The starting design is a 63-residue minibinder that sets two helices, and the loop joining them, against a peptidoglycan-binding protein from Arachnia propionica.

Target: MTIERPGFSRRKLLSTAAVGVPAMGALSAVNLFGAPAAKANPYVPIDGLWGSGTTAGLQEVLGTPVDGVVSGQNEEWAGPNTALTSGWEWVPASDATGSTVISAMQSRIGVAADGLIGPETIRALAHYLKWSDDSGVLVEPSQVVGSLQGRVQDGWF

Starting binder: QSIEEIVRREMNKEMRKAFPDYFQGENGKNPAAAQKAFQKAVKKIKKKMKKLKKKLKKAAKSA

Predicted structure:
């Protein structure tokens, strides 16, 4: 009977109607209300191009070191993903160890947190941002990147 | 503040006006059409921003 879960009590006990109210919500308040520690960042552009300003804003929201750089990425992914612009470090696949900002993002969107911007991560990112785009690539100017930028500029993800 | 900062803020304002639904994430039933509309709007708004940037540069030289 467990039909409960689809609709009834996710609330609780799940959980849930309690919008950050004191008792239960206190342990999960950050998840219910996003990332309250992050501030709005007016320097994040909303243009569909994921450059270093977008990376720095995402780093602030996710709580990783803030340097505007996505390090250790497999250079095979640079060509297909024309929306990825400044601040991406492309290296041979054997040297691609990933980056902390991508790993943190992957944990939030529900894929393996290897720190690498591959097609599975891109599909999961699109779905997390409520797009049904299954292409697995970010082509400039990308609507998926634009949605990311709007959230991150407002200080959440 | 710098001309680049002003232009970026105005671009962001124009993008938020044009696509409130993109930032709410519910546009996804026809991703090819949505992507084309987004690309077209970015191109149009970038053209407005180039004009704004030229105006601001002229005003700064006159000061």
């Amino acid at each position: 009977m467990t039909i409960e879960r689809p609709g009834f009590s996710r609330r609780k006990l799940l959980s849930t109607a309690a919008v950050g109210v004191p008792a239960m919500g206190a342990l999960s308040a950050v998840n219910l209300f996003g990332a309250p520690a992050a501030k709005a960042n007016p320097y994040v552009p909303i243009d569909g191009l994921w450059g270093s300003g977008t990376t720095a804003g995402l780093q602030e929201v996710l709580g990783t070191p803030v340097d505007g750089v996505v390090s250790g990425q497999n250079e095979e992914w640079a060509g297909p993903n024309t929306a990825l612009t400044s601040g991406w470090e492309w290296v041979p696949a054997s040297d691609a160890t990933g980056s902390t900002v991508i790993s943190a993002m992957q944990s939030r969107i529900g894929v393996a947190a290897d720190g690498l911007i591959g097609p599975e991560t891109i599909r999961a990112l699109a779905h997390y941002l409520k797009w049904s785009d299954d292409s697995g690539v970010l082509v400039e100017p990308s609507q998926v990147v634009g949605s990311l930028q709007g959230r991150v500029q407002d200080g959440w993800f | 503040q710098s001309i680049e900062e002003i232009v970026r803020r105005e671009m962001n304002k124009e993008m938020r006006k044009a696509f409130p639904d993109y930032f709410q994430g519910e546009n996804g039933k026809n991703p090819a059409a949505a992507q084309k509309a987004f690309q077209k709007a970015v191109k149009k708004i970038k053209k407005k921003m180039k004009k704004l940037k030229k105006k601001l540069k002229k005003a700064a030289k006159s000061a």

On the binder's first helix, R8 and N12 hydrogen-bond to the backbone of the target loop spanning P42 to I46, while R16 forms a salt bridge with target D154. The connecting loop lays F23 against target I46, G146 and S147. The second helix brings Q35 and F38 to the target segment around P141. All structures and binding outcomes here are computer predictions, not laboratory measurements.

Each step makes one or more swaps in the current lead, the best design so far.

## Step 1: R8M, R16Q, Q24E

Binder R8 bonds to the backbone of target P42, and Q24 grazes target K130. Besides its salt bridge, R16 bonds to target G150 and Q153. Predicted binding is reduced, and the variant cannot be placed reliably. Losing the arginines' polar contacts may contribute, but the swaps cannot be judged separately.

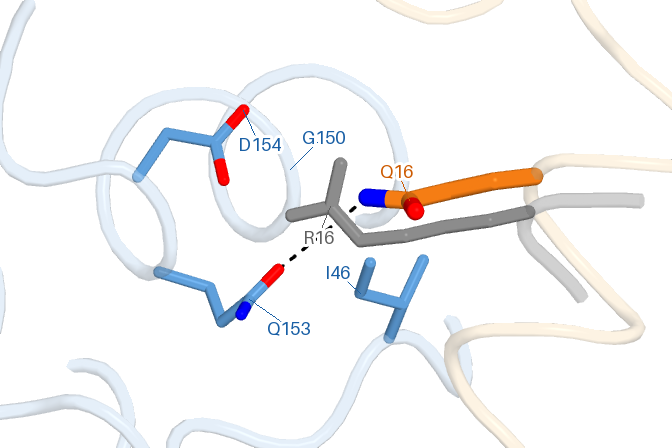
R16Q, with the old side chain gray, the new one orange, and target I46, G150, Q153 and D154 blue. These views use one predicted model apiece and draw its polar contacts as dashes; the discussion ignores those that don't recur across predictions.

## Step 2: R8T, Y22A, E26K

Binder R8 also rests on target Y43 and P45, while Y22 and E26 only brush target S147 and K130, respectively. The combination is expected to hurt binding. With no dependable model of the complex, the responsible swap is unknown.

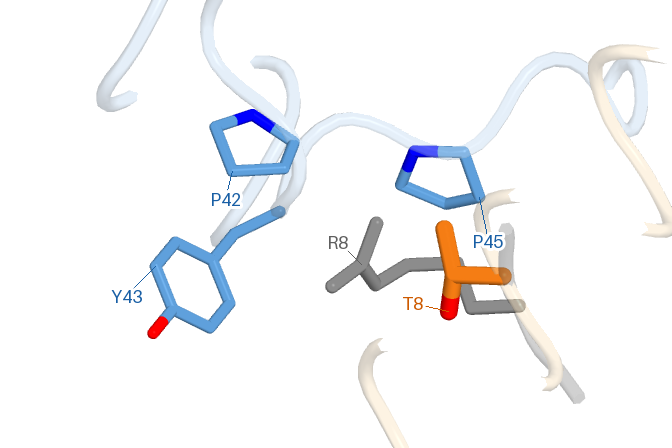
R8T beside target P42, Y43 and P45.

## Step 3: R16Q, F23L, P31L

Binder R16 and F23 both lean on target I46, and P31 meets target S132 and D133. Predicted binding drops sharply, leaving the binder's position uncertain. Giving up a salt bridge, an aromatic ring and a rigid proline together may remove too much support.

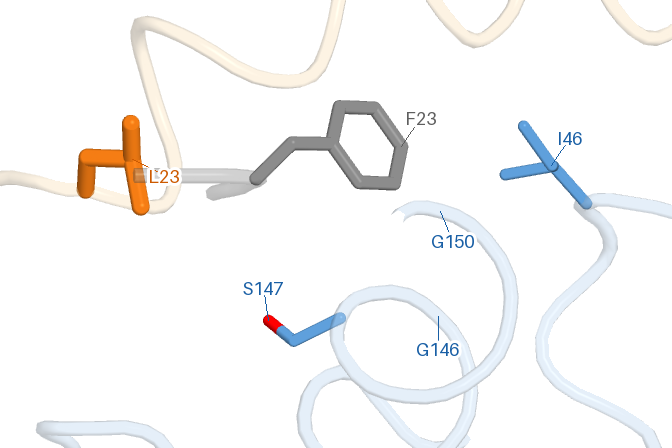
F23L, overlaid on the earlier pose, near target I46, G146, S147 and G150.

## Step 4: R8I, N12F, E26W

Binder N12 hydrogen-bonds to the backbone of target V44 and I46, along the loop that R8 also holds; E26 skims target K130. These swaps are predicted to diminish binding greatly, and no clear arrangement emerges. A phenyl ring cannot replace an amide's hydrogen bonds, which is one plausible cause.

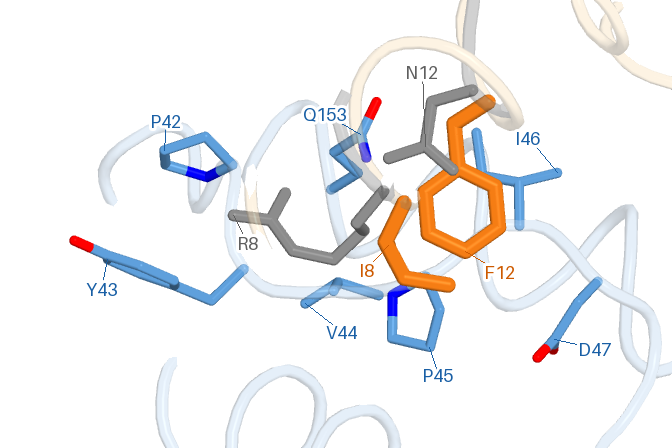
N12F and R8I, overlaid on the earlier pose, along target P42 to D47 and Q153.

## Step 5: N27L

In the binder's loop, N27 lies against target W131. This lone swap reduces predicted binding, and the new contacts are uncertain. Although leucine seems a natural partner for tryptophan, asparagine adopts turn conformations more readily and may better preserve the loop's shape.

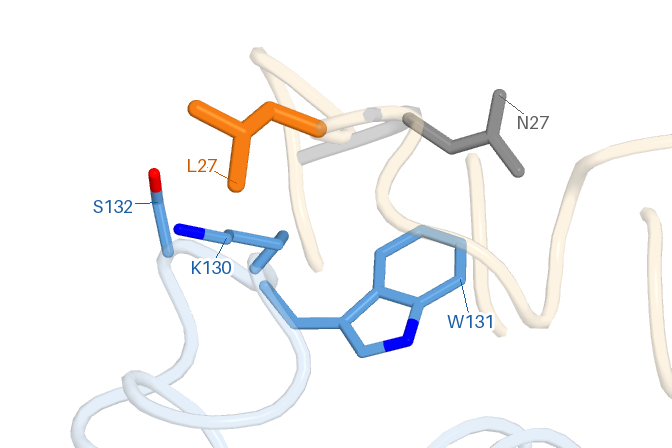
N27L next to target K130, W131 and S132.

## Step 6: E26M, K29R

Binder E26 and K29 make glancing contact with target K130 and S132, respectively. The pair of swaps is expected to hurt binding. The variant has no trustworthy placement, and such faint original contacts do not explain the loss.

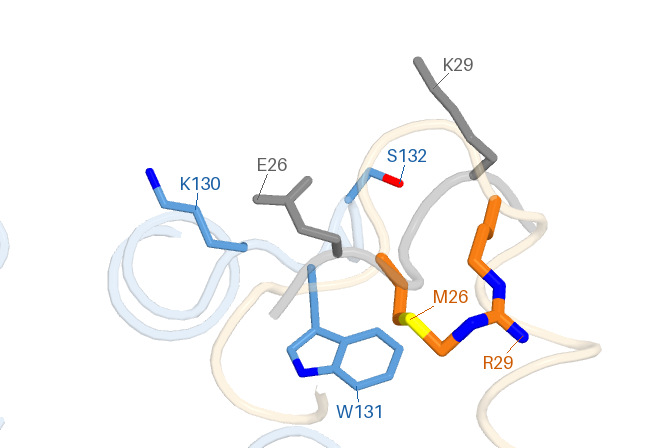
E26M and K29R near target K130, W131 and S132.

## Step 7: N12Q, G25Y, N27I

Binder N12 bonds to the target backbone, G25 skirts target L129 to W131, and N27 rests on W131. Predicted binding is greatly reduced, with no reliable pose. Glutamine may hold its amide too far out, or the bulkier loop residues may distort the turn.

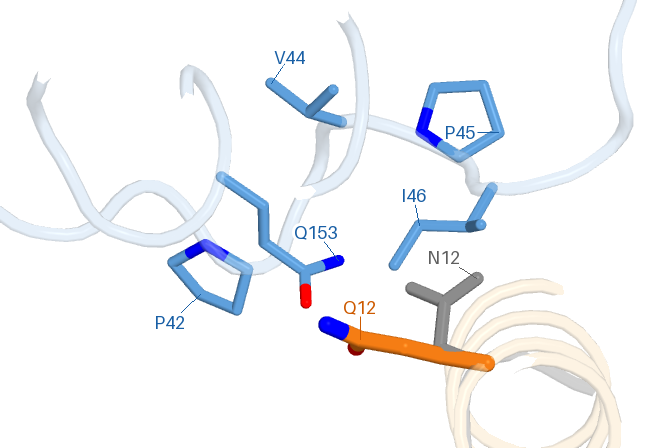
N12Q, overlaid on the earlier pose, with target V44, P45, I46 and Q153.

## Step 8: Q35N

Binder Q35 hydrogen-bonds to the backbone of target V139, P141 and Q143. Shortening it is predicted to diminish binding, so the starting design remains the current lead. The new geometry is uncertain, but asparagine, one methylene shorter, probably cannot reach the same partners.

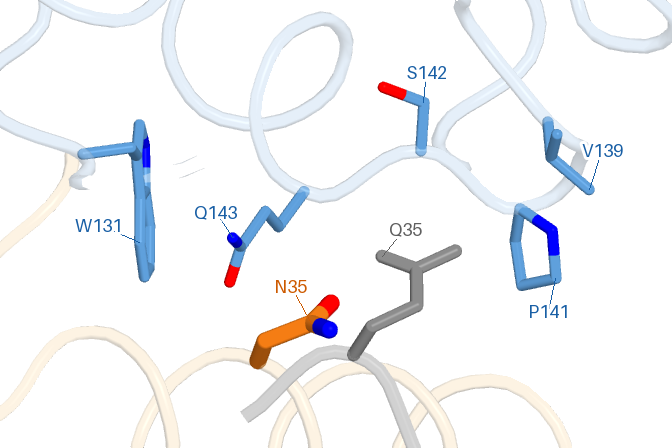
Q35N facing target V139, P141, S142 and Q143.

## Step 9: R8T, M11F, F23Y

Binder R8 bonds to target P42, M11 touches target D47, and F23 covers target I46, G146 and S147. Predicted binding is improved, and this variant becomes the current lead.

T8 gives up the backbone bond but stays against target Y43 and P45. F11 reaches target I46 as well as D47, while Y23 only grazes target G150 and D154. Binder Y22 gains packing with target S147, and F38 with target D47 and G146. Broader packing may explain the gain, though no swap can be credited alone.

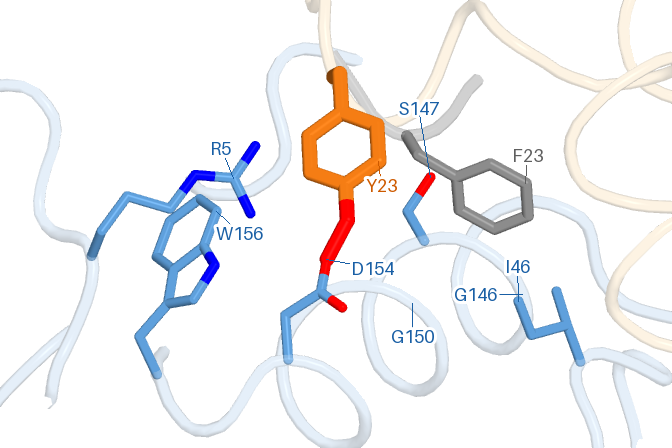
F23Y among target I46, G146, S147, G150, D154 and W156.

## Step 10: T8M, G25E

Binder T8 sits on target Y43 and P45, and G25 lightly contacts target L129 and K130. These swaps are expected to hurt binding severely. M8 keeps both partners, E25 brushes only K130, and binder E5 loses its packing with target Y43. Such modest shifts hardly explain the drop; the loop may need glycine's flexibility.

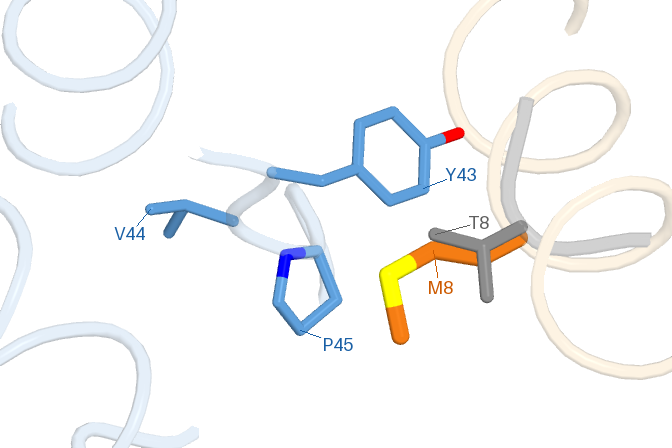
T8M by target Y43, V44 and P45, with the old binder overlaid on the new pose.

## Step 11: N12L, F38Y

Binder N12 bonds to target V44 and I46, while F38 nestles among target D47, G48, P141 to Q143 and G146. Predicted binding falls steeply, and the complex cannot be modelled with confidence. Leucine is close to asparagine in size but has no hydrogen-bonding side chain, a possible cause that this pairing does not isolate.

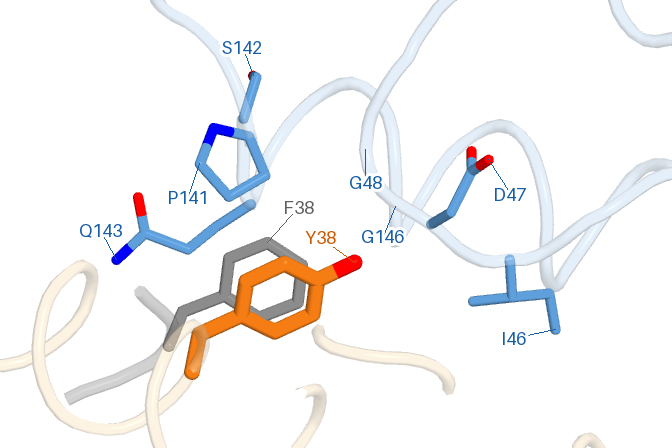
F38Y amid target I46 to G48, P141 to Q143 and G146.

## Step 12: Y22A

Binder Y22 presses against target S147. Predicted binding is essentially unchanged, and the current lead keeps its tyrosine. A22 hydrogen-bonds to S147 through its own backbone, suggesting that the ring is dispensable in this design.

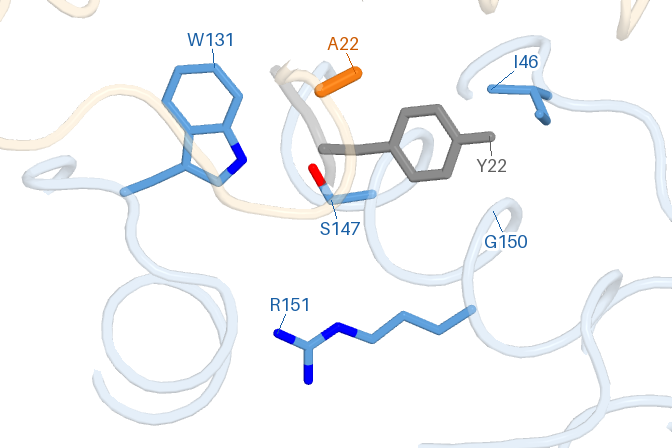
Y22A near target I46, S147, G150 and R151.

## Step 13: N27D, G28A, V42G

Binder N27 and G28 now only skim the target around K130 and W131, and V42 contacts target D47. The swaps are predicted to diminish binding strongly, with no convincing placement. Alanine may restrict the turn, while glycine may loosen the second helix and leave a packing gap.

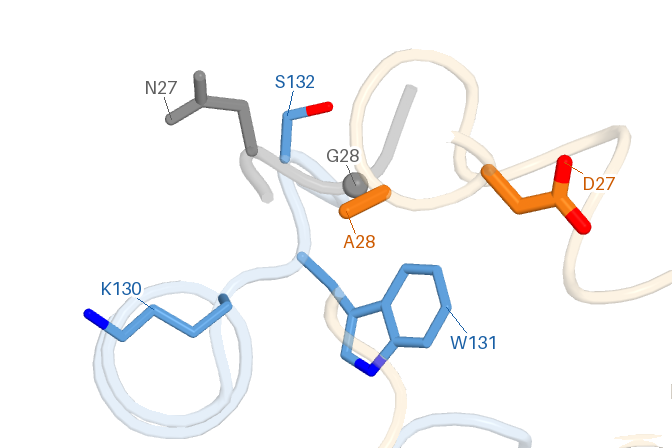
N27D and G28A, overlaid on the earlier pose, beside target K130, W131 and S132.

## Step 14: K29E, F38Y

Binder K29 has no consistent target partner, and F38 lies between the target loops carrying G48 and P141. Together the swaps are predicted to boost binding, and both enter the current lead.

E29 also lacks a steady contact. Y38 keeps most of the ring's packing and adds hydrogen bonds to the backbone of target I46 and G48. Binder T8 gains a bond to target N41 and E5 meets target P42, although R16 loses its bond to target Q153. The new hydroxyl is a plausible contributor, but the charge reversal may matter too. F38Y also appears in step 11, so N12L now looks the likelier cause of that loss.

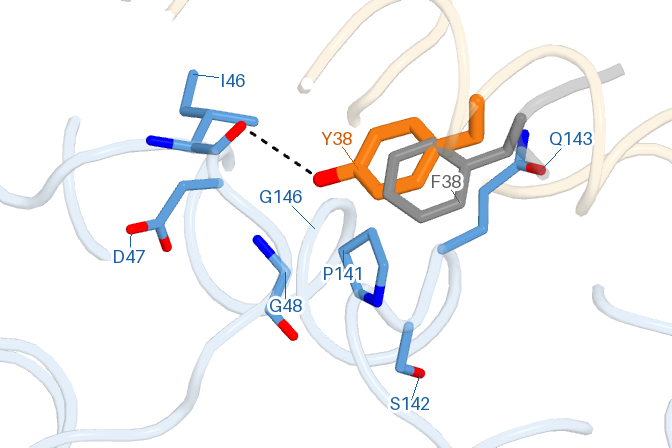
F38Y between target I46 to G48 and P141 to Q143.

## Step 15: E26Q

Binder E26 still just brushes target K130. The neutral amide is expected to help binding and is carried forward. Q26 grazes target W131 instead, and the backbone of binder Q24 gains a hydrogen bond to target S147. The benefit may come from a resettled loop more than from the glutamine's own contact.

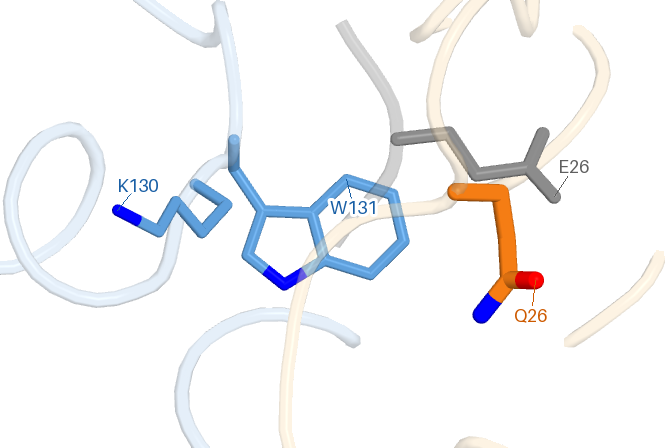
E26Q alongside target K130 and W131.

## Step 16: Y23W

In the current lead, Y23 fits against target G150, R151, D154 and W156, bonding to D154 and, through its backbone, to R151. With tryptophan, predicted binding is greatly reduced, so tyrosine stays.

W23 retains only the G150 contact. Binder N12 and R16 gain contacts, but E5 leaves target N41 and P42, and T8 loses its bond to N41. The larger ring, lacking the hydroxyl, probably fits poorly and shifts the first helix.

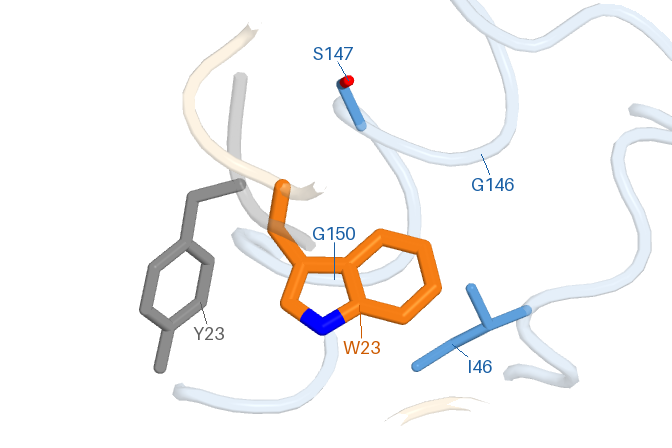
Y23W near target I46, G146, S147 and G150, with the old binder overlaid on the new pose.

## What the target favors

The best design is that of step 15, carrying R8T, M11F, F23Y, E26Q, K29E and F38Y. Its predicted binding is greatly improved over the start, and its interface is modelled with confidence.

Final binder: QSIEEIVTREFNKEMRKAFPDYYQGQNGENPAAAQKAYQKAVKKIKKKMKKLKKKLKKAAKSA

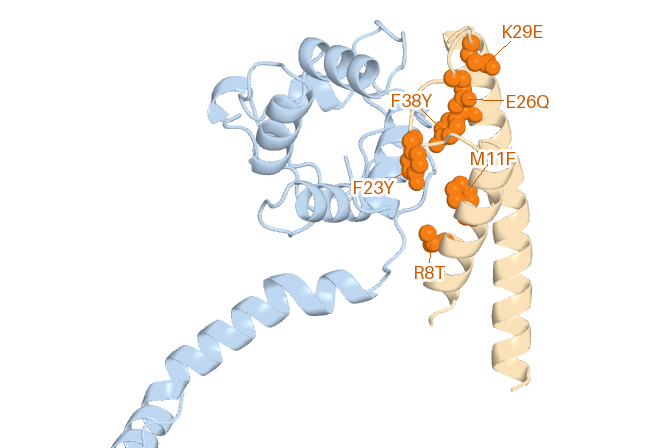
The final complex, with the target pale blue, the binder pale orange and the changed side chains as orange spheres.

The predictions favor side chains that hydrogen-bond to the target's backbone with the right reach: asparagine at binder position 12, glutamine at 35 and tyrosine at 38. Around them, binder T8 bonds to target N41, F11 covers target I46 and D47, and R16 and Y23 both engage target D154. Support for several of these choices comes only from combined swaps. In the binder's loop, glutamine is preferred to glutamate at 26, while position 22 tolerates alanine in the design tested.

Single swaps argue against shortening Q35, enlarging Y23 to tryptophan or putting leucine at 27. Less directly, the predictions also disfavor replacing binder N12, R16 or the loop glycines G25 and G28.